# Nanobody substitutions against a DUF736 family protein

The target is a DUF736 family protein, or possibly one domain of it.

Target sequence: MATTIATLTQKTDGILEGVFATIRVNAPIAIIPNASKSSEEAPDYRVIHRKTGFEIGAGWNRIARQTGEEYLSVKLEAPEIGVIFGNLAPAPGGDPSKKVILWNNPD

Starting nanobody, numbered sequentially along the chain: EVQLVESGGGLVQAGESLRLSCAASGSLSNVDSAGWYRQPPGKQREGVAAIMLFNRTKYAESVKGRFAISKANAKNTVYLQMNSLRPEDTAVYYCKVRHGSAVYWGQGTQVTVSS

Every structure and binding outcome here was predicted by computation, and none was measured.

## CDR2 and the surface around target Y45

The first mutant was N30K/L53D. In the starting binder, N30 of CDR1 rested against target Q10 and hydrogen-bonded to the backbone of T12. L53 of CDR2 packed against target Y45 and L72 and made a backbone hydrogen bond to N61. Given these substitutions, the binder was predicted to bind far worse, and the starting design remained the running best. No reliable complex emerged. Placing a carboxylate against nonpolar side chains was a plausible cost, but its effect could not be separated from that of N30K.

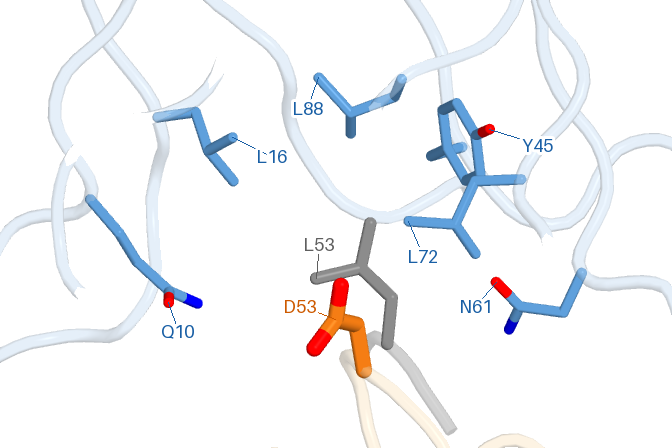
L53D, laid onto the earlier design's pose near target Y45, N61 and L72, with the old side chain gray, the new one orange and target residues blue. In every panel, a dashed line is a polar contact in that particular model; only those that persist from model to model count as bonds in the text.

L53H changed only the leucine lying against target Y45 and L72. This variant's predicted affinity decreased. The histidine hydrogen-bonded to target Q10 and kept Y45 through packing and a backbone hydrogen bond, but it no longer packed against L72. The new polar bond apparently did not repay the lost nonpolar contact.

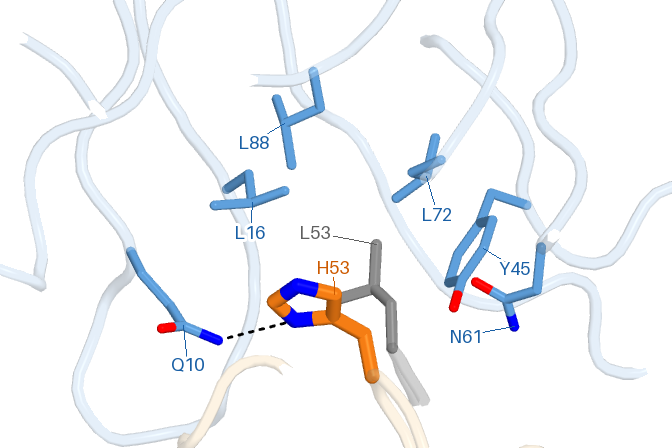
L53H with target Q10, Y45 and L72.

R56Y replaced a CDR2 arginine that formed a salt bridge with target D44, lay against K37 and D44, and hydrogen-bonded to the backbones of N34 and D44. The predicted effect was much weaker binding. Tyrosine rested on target D44 and N61 but made none of those polar interactions, suggesting that bulk could not substitute for them.

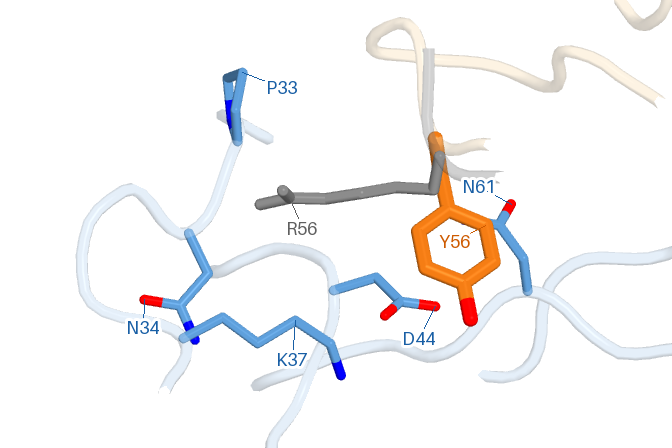
R56Y with target N34, K37, D44 and N61.

F54Y added a hydroxyl to the CDR2 ring that sat among target I15, I31, I32, P33 and Y45. It was flagged as making little difference to predicted affinity and was not kept. Tyrosine preserved the packing and added hydrogen bonds to the backbones of target L16 and I31, while binder L53 lost touch with target L72. A hydroxyl must shed water to enter an interface, which may have offset the new bonds.

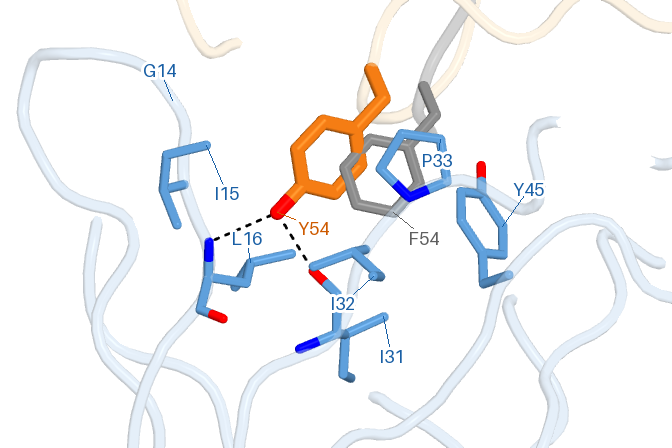
F54Y with target I15, L16, I31, I32, P33 and Y45.

## CDR1 and the neighboring loops

N30L/S101T altered the asparagine beside target Q10 and T12, along with a CDR3 serine that only grazed target P90. With this pair, the binder was expected to bind better, and it became the running best. L30 packed against target T12 without the former hydrogen bond, and T101 brushed P90, A91 and G93. Extra nonpolar surface may have helped, although the contacts were sparse and neither substitution was tested alone.

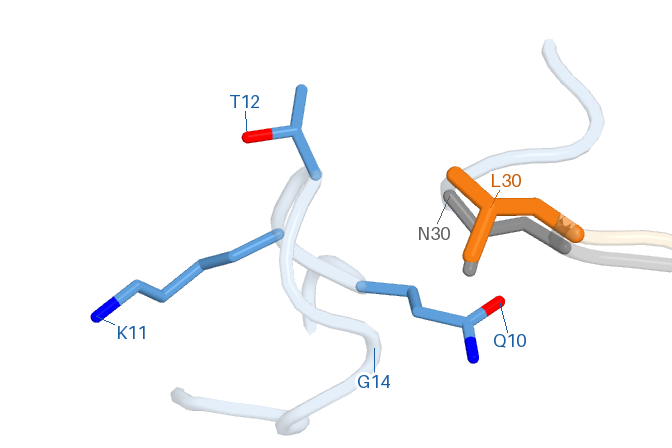
N30L with target Q10, K11, T12 and G14.

L53V/K58R shortened the leucine contacting target Y45 and L72 and enlarged a CDR2 lysine lying on target N61 and I63. The variant's computed affinity fell sharply, and it had no dependable binding pose. Valine may have had too little reach, or arginine too much bulk.

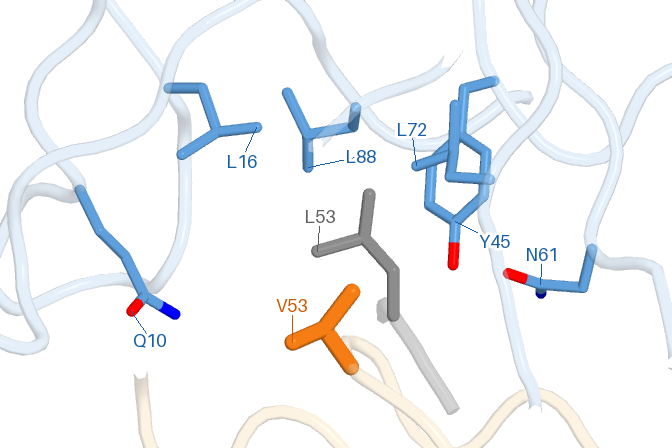
L53V with target L16, Y45, L72 and L88.

S33G removed a CDR1 side chain that packed against target E70 and hydrogen-bonded to it. The modelled result was far weaker binding. Glycine made no steady contact with the target, and binder L30 slipped off target T12. The serine hydroxyl was probably an important partner for the glutamate, though glycine could also have loosened the loop.

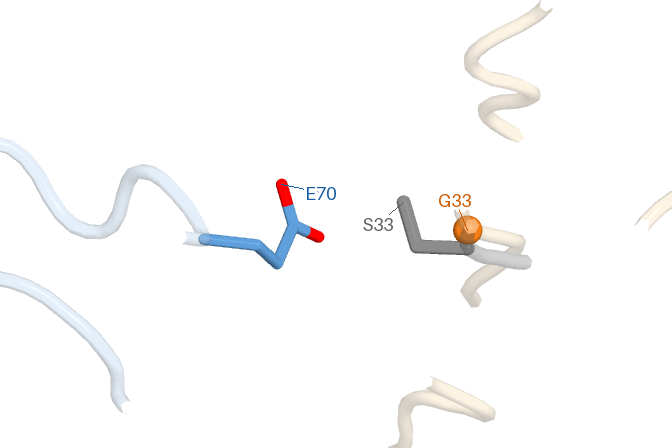
S33G with target E70.

R56Y was then tried on the N30L/S101T background, where the arginine still made its salt bridge to target D44 and its bonds to the nearby backbone. It was flagged for a large predicted loss of affinity. This time tyrosine packed against target P33, D44 and Y45 and did hydrogen-bond to the backbones of N34 and D44. The salt bridge and the K37 contact were missing on both backgrounds, which pointed to the arginine's charge and reach as the features that mattered.

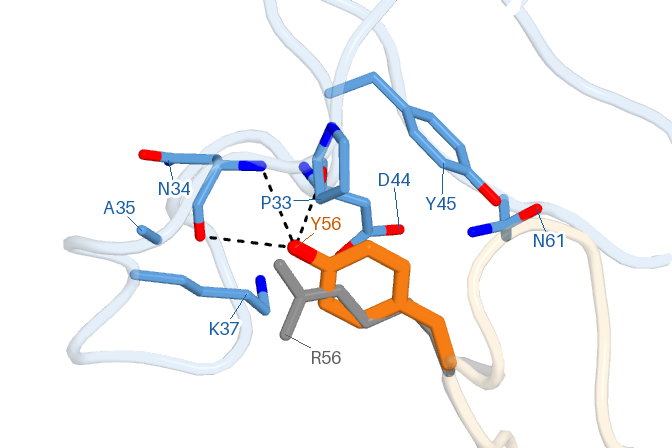
R56Y with target P33, N34, K37, D44 and Y45.

S33D put an acid in place of the serine bonded to target E70. A binder carrying it was predicted to bind much worse. Aspartate sat close to the glutamate, so repulsion between like charges probably compounded the loss of the hydrogen bond. Together with S33G, this suggested a need for a hydrogen-bond donor here.

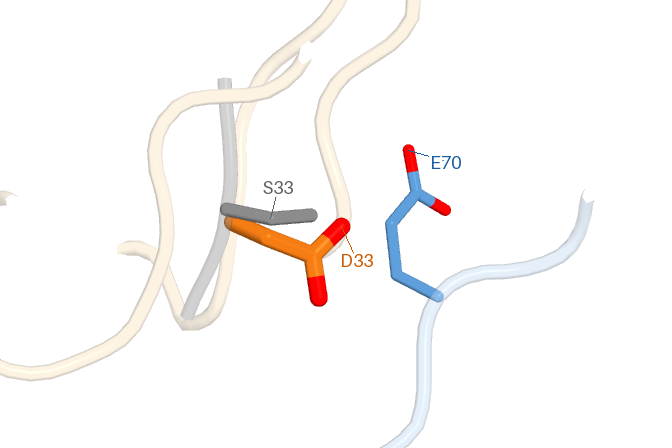
S33D with target E70.

L30G/M52I stripped away the leucine touching target T12 and replaced a CDR2 methionine that lay across target N61, R62 and E70. Modelled affinity dropped steeply, and the binder could not be placed with confidence. Isoleucine branches near the backbone and may have fitted poorly where a flexible chain had been, but the glycine could equally have been responsible.

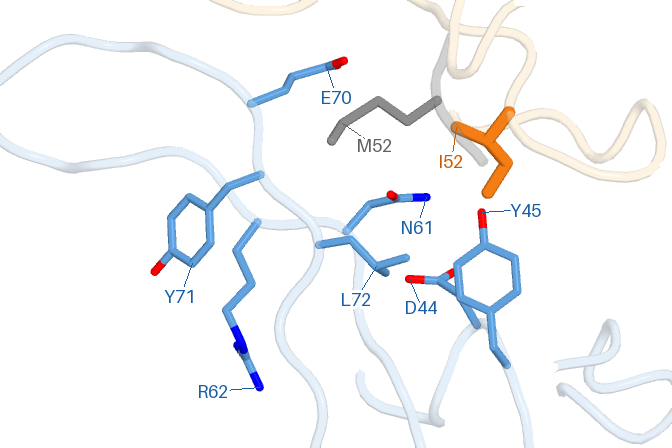
M52I with target N61, R62, E70 and Y71.

## Binder positions 53, 54 and 58

L53V/F54G shrank both the leucine on target Y45 and L72 and the phenylalanine in the patch around target I15 and P33. The expected effect was much weaker binding. No trustworthy pose was found, consistent with removing much of the loop's nonpolar surface at once.

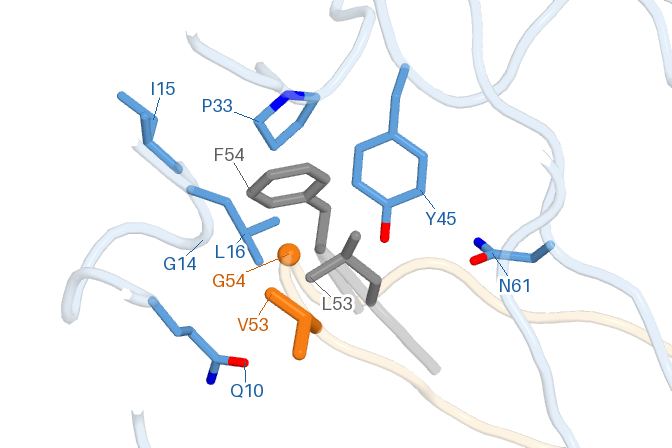
L53V/F54G with target I15, L16, P33 and Y45.

L53T placed a short, polar side chain where leucine had met target Y45 and L72. The prediction flagged a large affinity loss. Threonine hydrogen-bonded to target Y45 through both side chain and backbone, but leucine's packing was gone, and binder F54 lost contact with target I31 and I32. Position 53 seemed to need nonpolar bulk, perhaps partly to keep its neighbor seated.

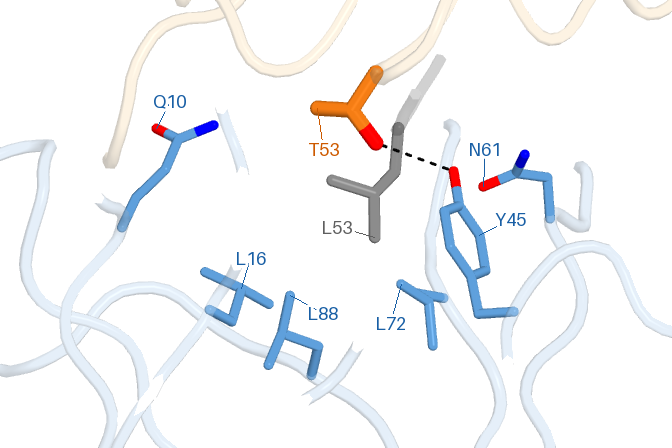
L53T with target Y45, L72 and L88.

L53S/K58T cut back the same leucine and the lysine resting on target N61 and I63. With both substitutions, the binder was expected to bind far worse. Serine kept contact with target Y45 but not L72, and binder F54 again withdrew from target I31 and I32. T58 packed against target N61, R62 and I63 and bonded to the N61 backbone. The resemblance to L53T made the serine the likelier cause, without proving it.

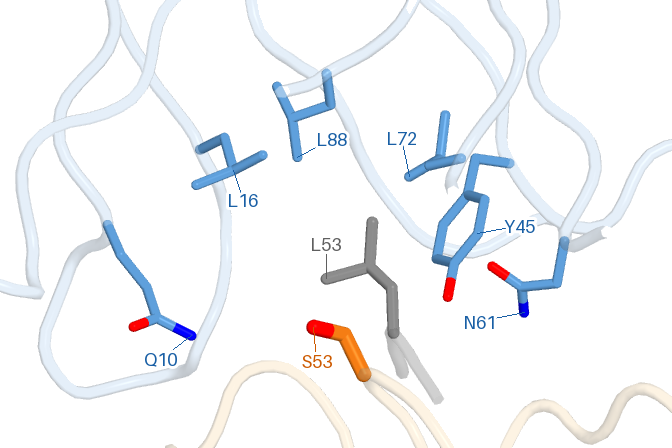
L53S with target Y45, L72 and L88.

F54Y returned on the N30L/S101T background, with the phenylalanine still among target I15, I31, I32, P33 and Y45. Here the variant's predicted affinity decreased. Tyrosine made the same contacts as before, including the bonds to the target L16 and I31 backbones. Elsewhere, binder S33 stopped packing against target E70, and L30 moved from target T12 to Q10. These shifts did not clearly explain the different outcome, but the hydroxyl had brought no predicted gain on either background.

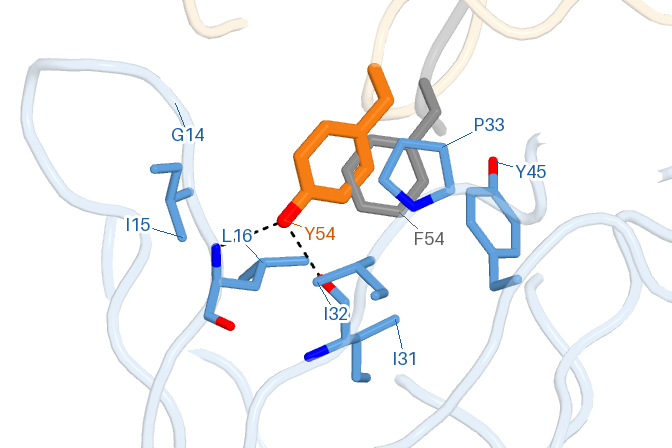
F54Y with target I15, L16, I31, P33 and Y45.

K58A trimmed the lysine on target N61 and I63 to a methyl group. The predicted effect was stronger binding, and N30L/K58A/S101T became the running best. Alanine touched target N61, R62 and I63. Nearby, binder G47 gained a backbone-to-backbone hydrogen bond with target G68, binder A50 met target E70, and binder M52 met target Y71, although L53 lost its contact with target L72. Removing a long, charged chain beside target R62 may have let the surfaces settle closer. K58T had produced some of the same contacts, so any benefit there may have been masked by L53S.

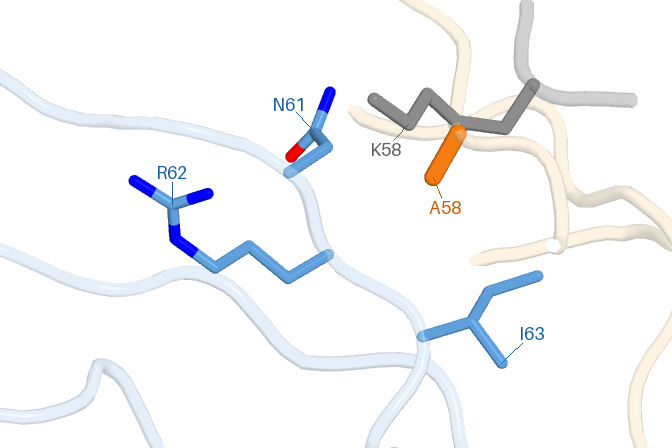
K58A with target N61, R62 and I63.

## The CDR3 edge and the center of the interface

L30V/G100N changed two peripheral residues. In the running best, L30 only skimmed target Q10, K11, T12 and G14, while G100 of CDR3 lightly touched target P90 and P96. The pair was flagged for a large drop in computed affinity. Valine held no steady contact, whereas asparagine packed against target P96 and bonded to the G94 backbone. The contacts did not account for so large a change. Glycine allows backbone angles that other residues resist, so strain in CDR3 was one possibility.

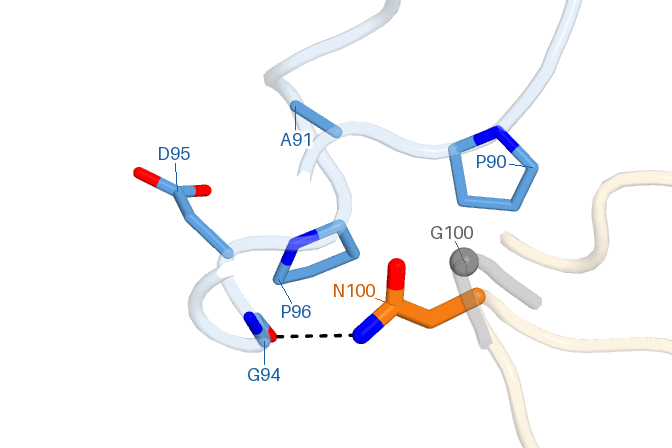
G100N with target P90, G94 and P96.

G100R changed only that glycine near target P90 and P96. Given an arginine there, the binder was predicted to bind much worse, and no convincing complex formed. This suggested that the loop needed glycine's flexibility or small size, even though the residue contributed little direct contact.

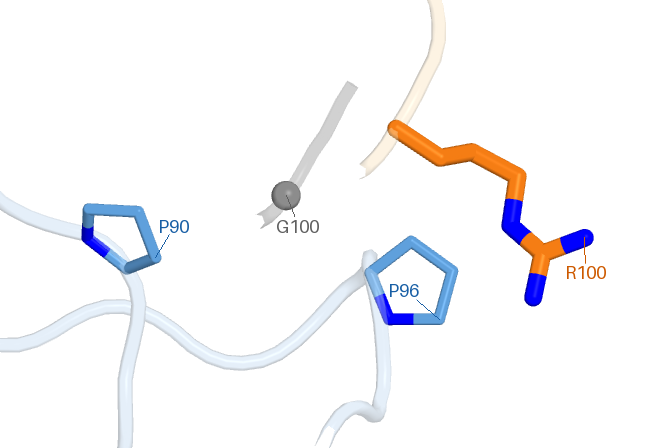
G100R with target P90 and P96.

L53F enlarged the leucine, which by now packed against target L16 and Y45 and made a backbone hydrogen bond to Y45. The variant's predicted affinity increased, and it became the running best. Phenylalanine kept the Y45 interactions and, in place of L16, reached target Q10, L72, L88 and K99. A large nonpolar ring apparently filled this site more completely than leucine, in keeping with the poorer predictions for every smaller or more polar replacement.

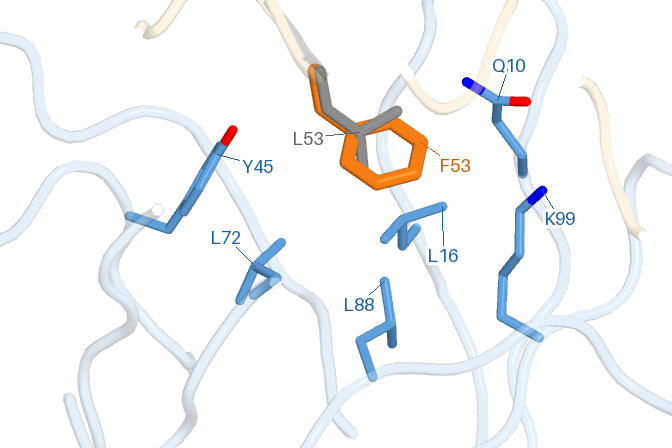
L53F with target Q10, Y45, L72, L88 and K99.

M52F put a ring on the adjacent position, where methionine lay against target N61, E70 and Y71. The predicted effect was weaker binding, so the running best stood. Phenylalanine touched the same residues, and binder Y37 gained contacts with target E69 and E70. However, binder S33 and A58 lost their packing on target E70 and I63, respectively, and binder R56 lost a backbone bond to target N61. The rigid ring may have displaced neighbors that methionine could accommodate.

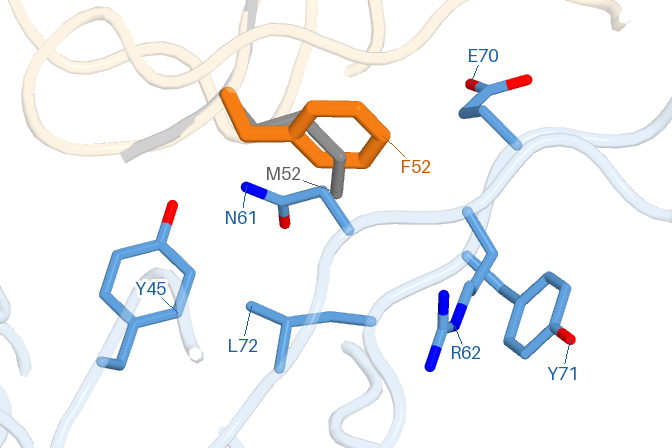
M52F with target N61, E70 and Y71.

## What this target wants from a binder

The best design overall was N30L/L53F/K58A/S101T. It had a confidently modelled interface and was predicted to bind far better than the starting nanobody.

Final sequence: EVQLVESGGGLVQAGESLRLSCAASGSLSLVDSAGWYRQPPGKQREGVAAIMFFNRTAYAESVKGRFAISKANAKNTVYLQMNSLRPEDTAVYYCKVRHGTAVYWGQGTQVTVSS

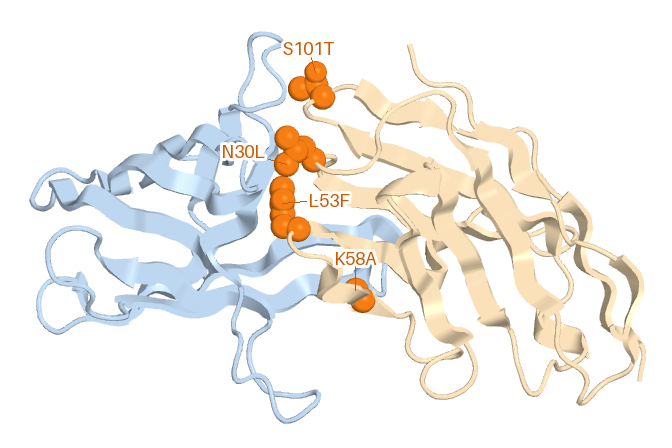
The whole final complex, with the target pale blue, the binder pale orange and the side chains that differ from the start shown as orange spheres.

The predictions favored an interface centered on CDR2. Binder position 53 did best with a large nonpolar ring against target Y45, L72 and L88, and position 54 with phenylalanine beside target I15 and P33. Position 52 suited a flexible methionine, position 56 an arginine near target D44, and position 58 a small alanine against target N61, R62 and I63.

Around target E70, the models favored a hydrogen-bond donor at binder position 33. Binder Y37, K96 and R98 also bonded to that glutamate, while binder D32 and K64 paired with target K99 and E40, respectively, though none of these binder residues was varied. At the edges, binder L30 and T101 were supported only as a pair, and position 100 was best left as glycine.

The predictions argued against small or polar side chains at binder position 53, an aromatic ring at 52 or 56, an added hydroxyl at 54, glycine or an acid at 33, and bulk at 100. New hydrogen bonds repeatedly failed to make up for lost packing or a lost salt bridge, so the favored designs filled the nonpolar site by target Y45 while keeping partners for target D44 and E70.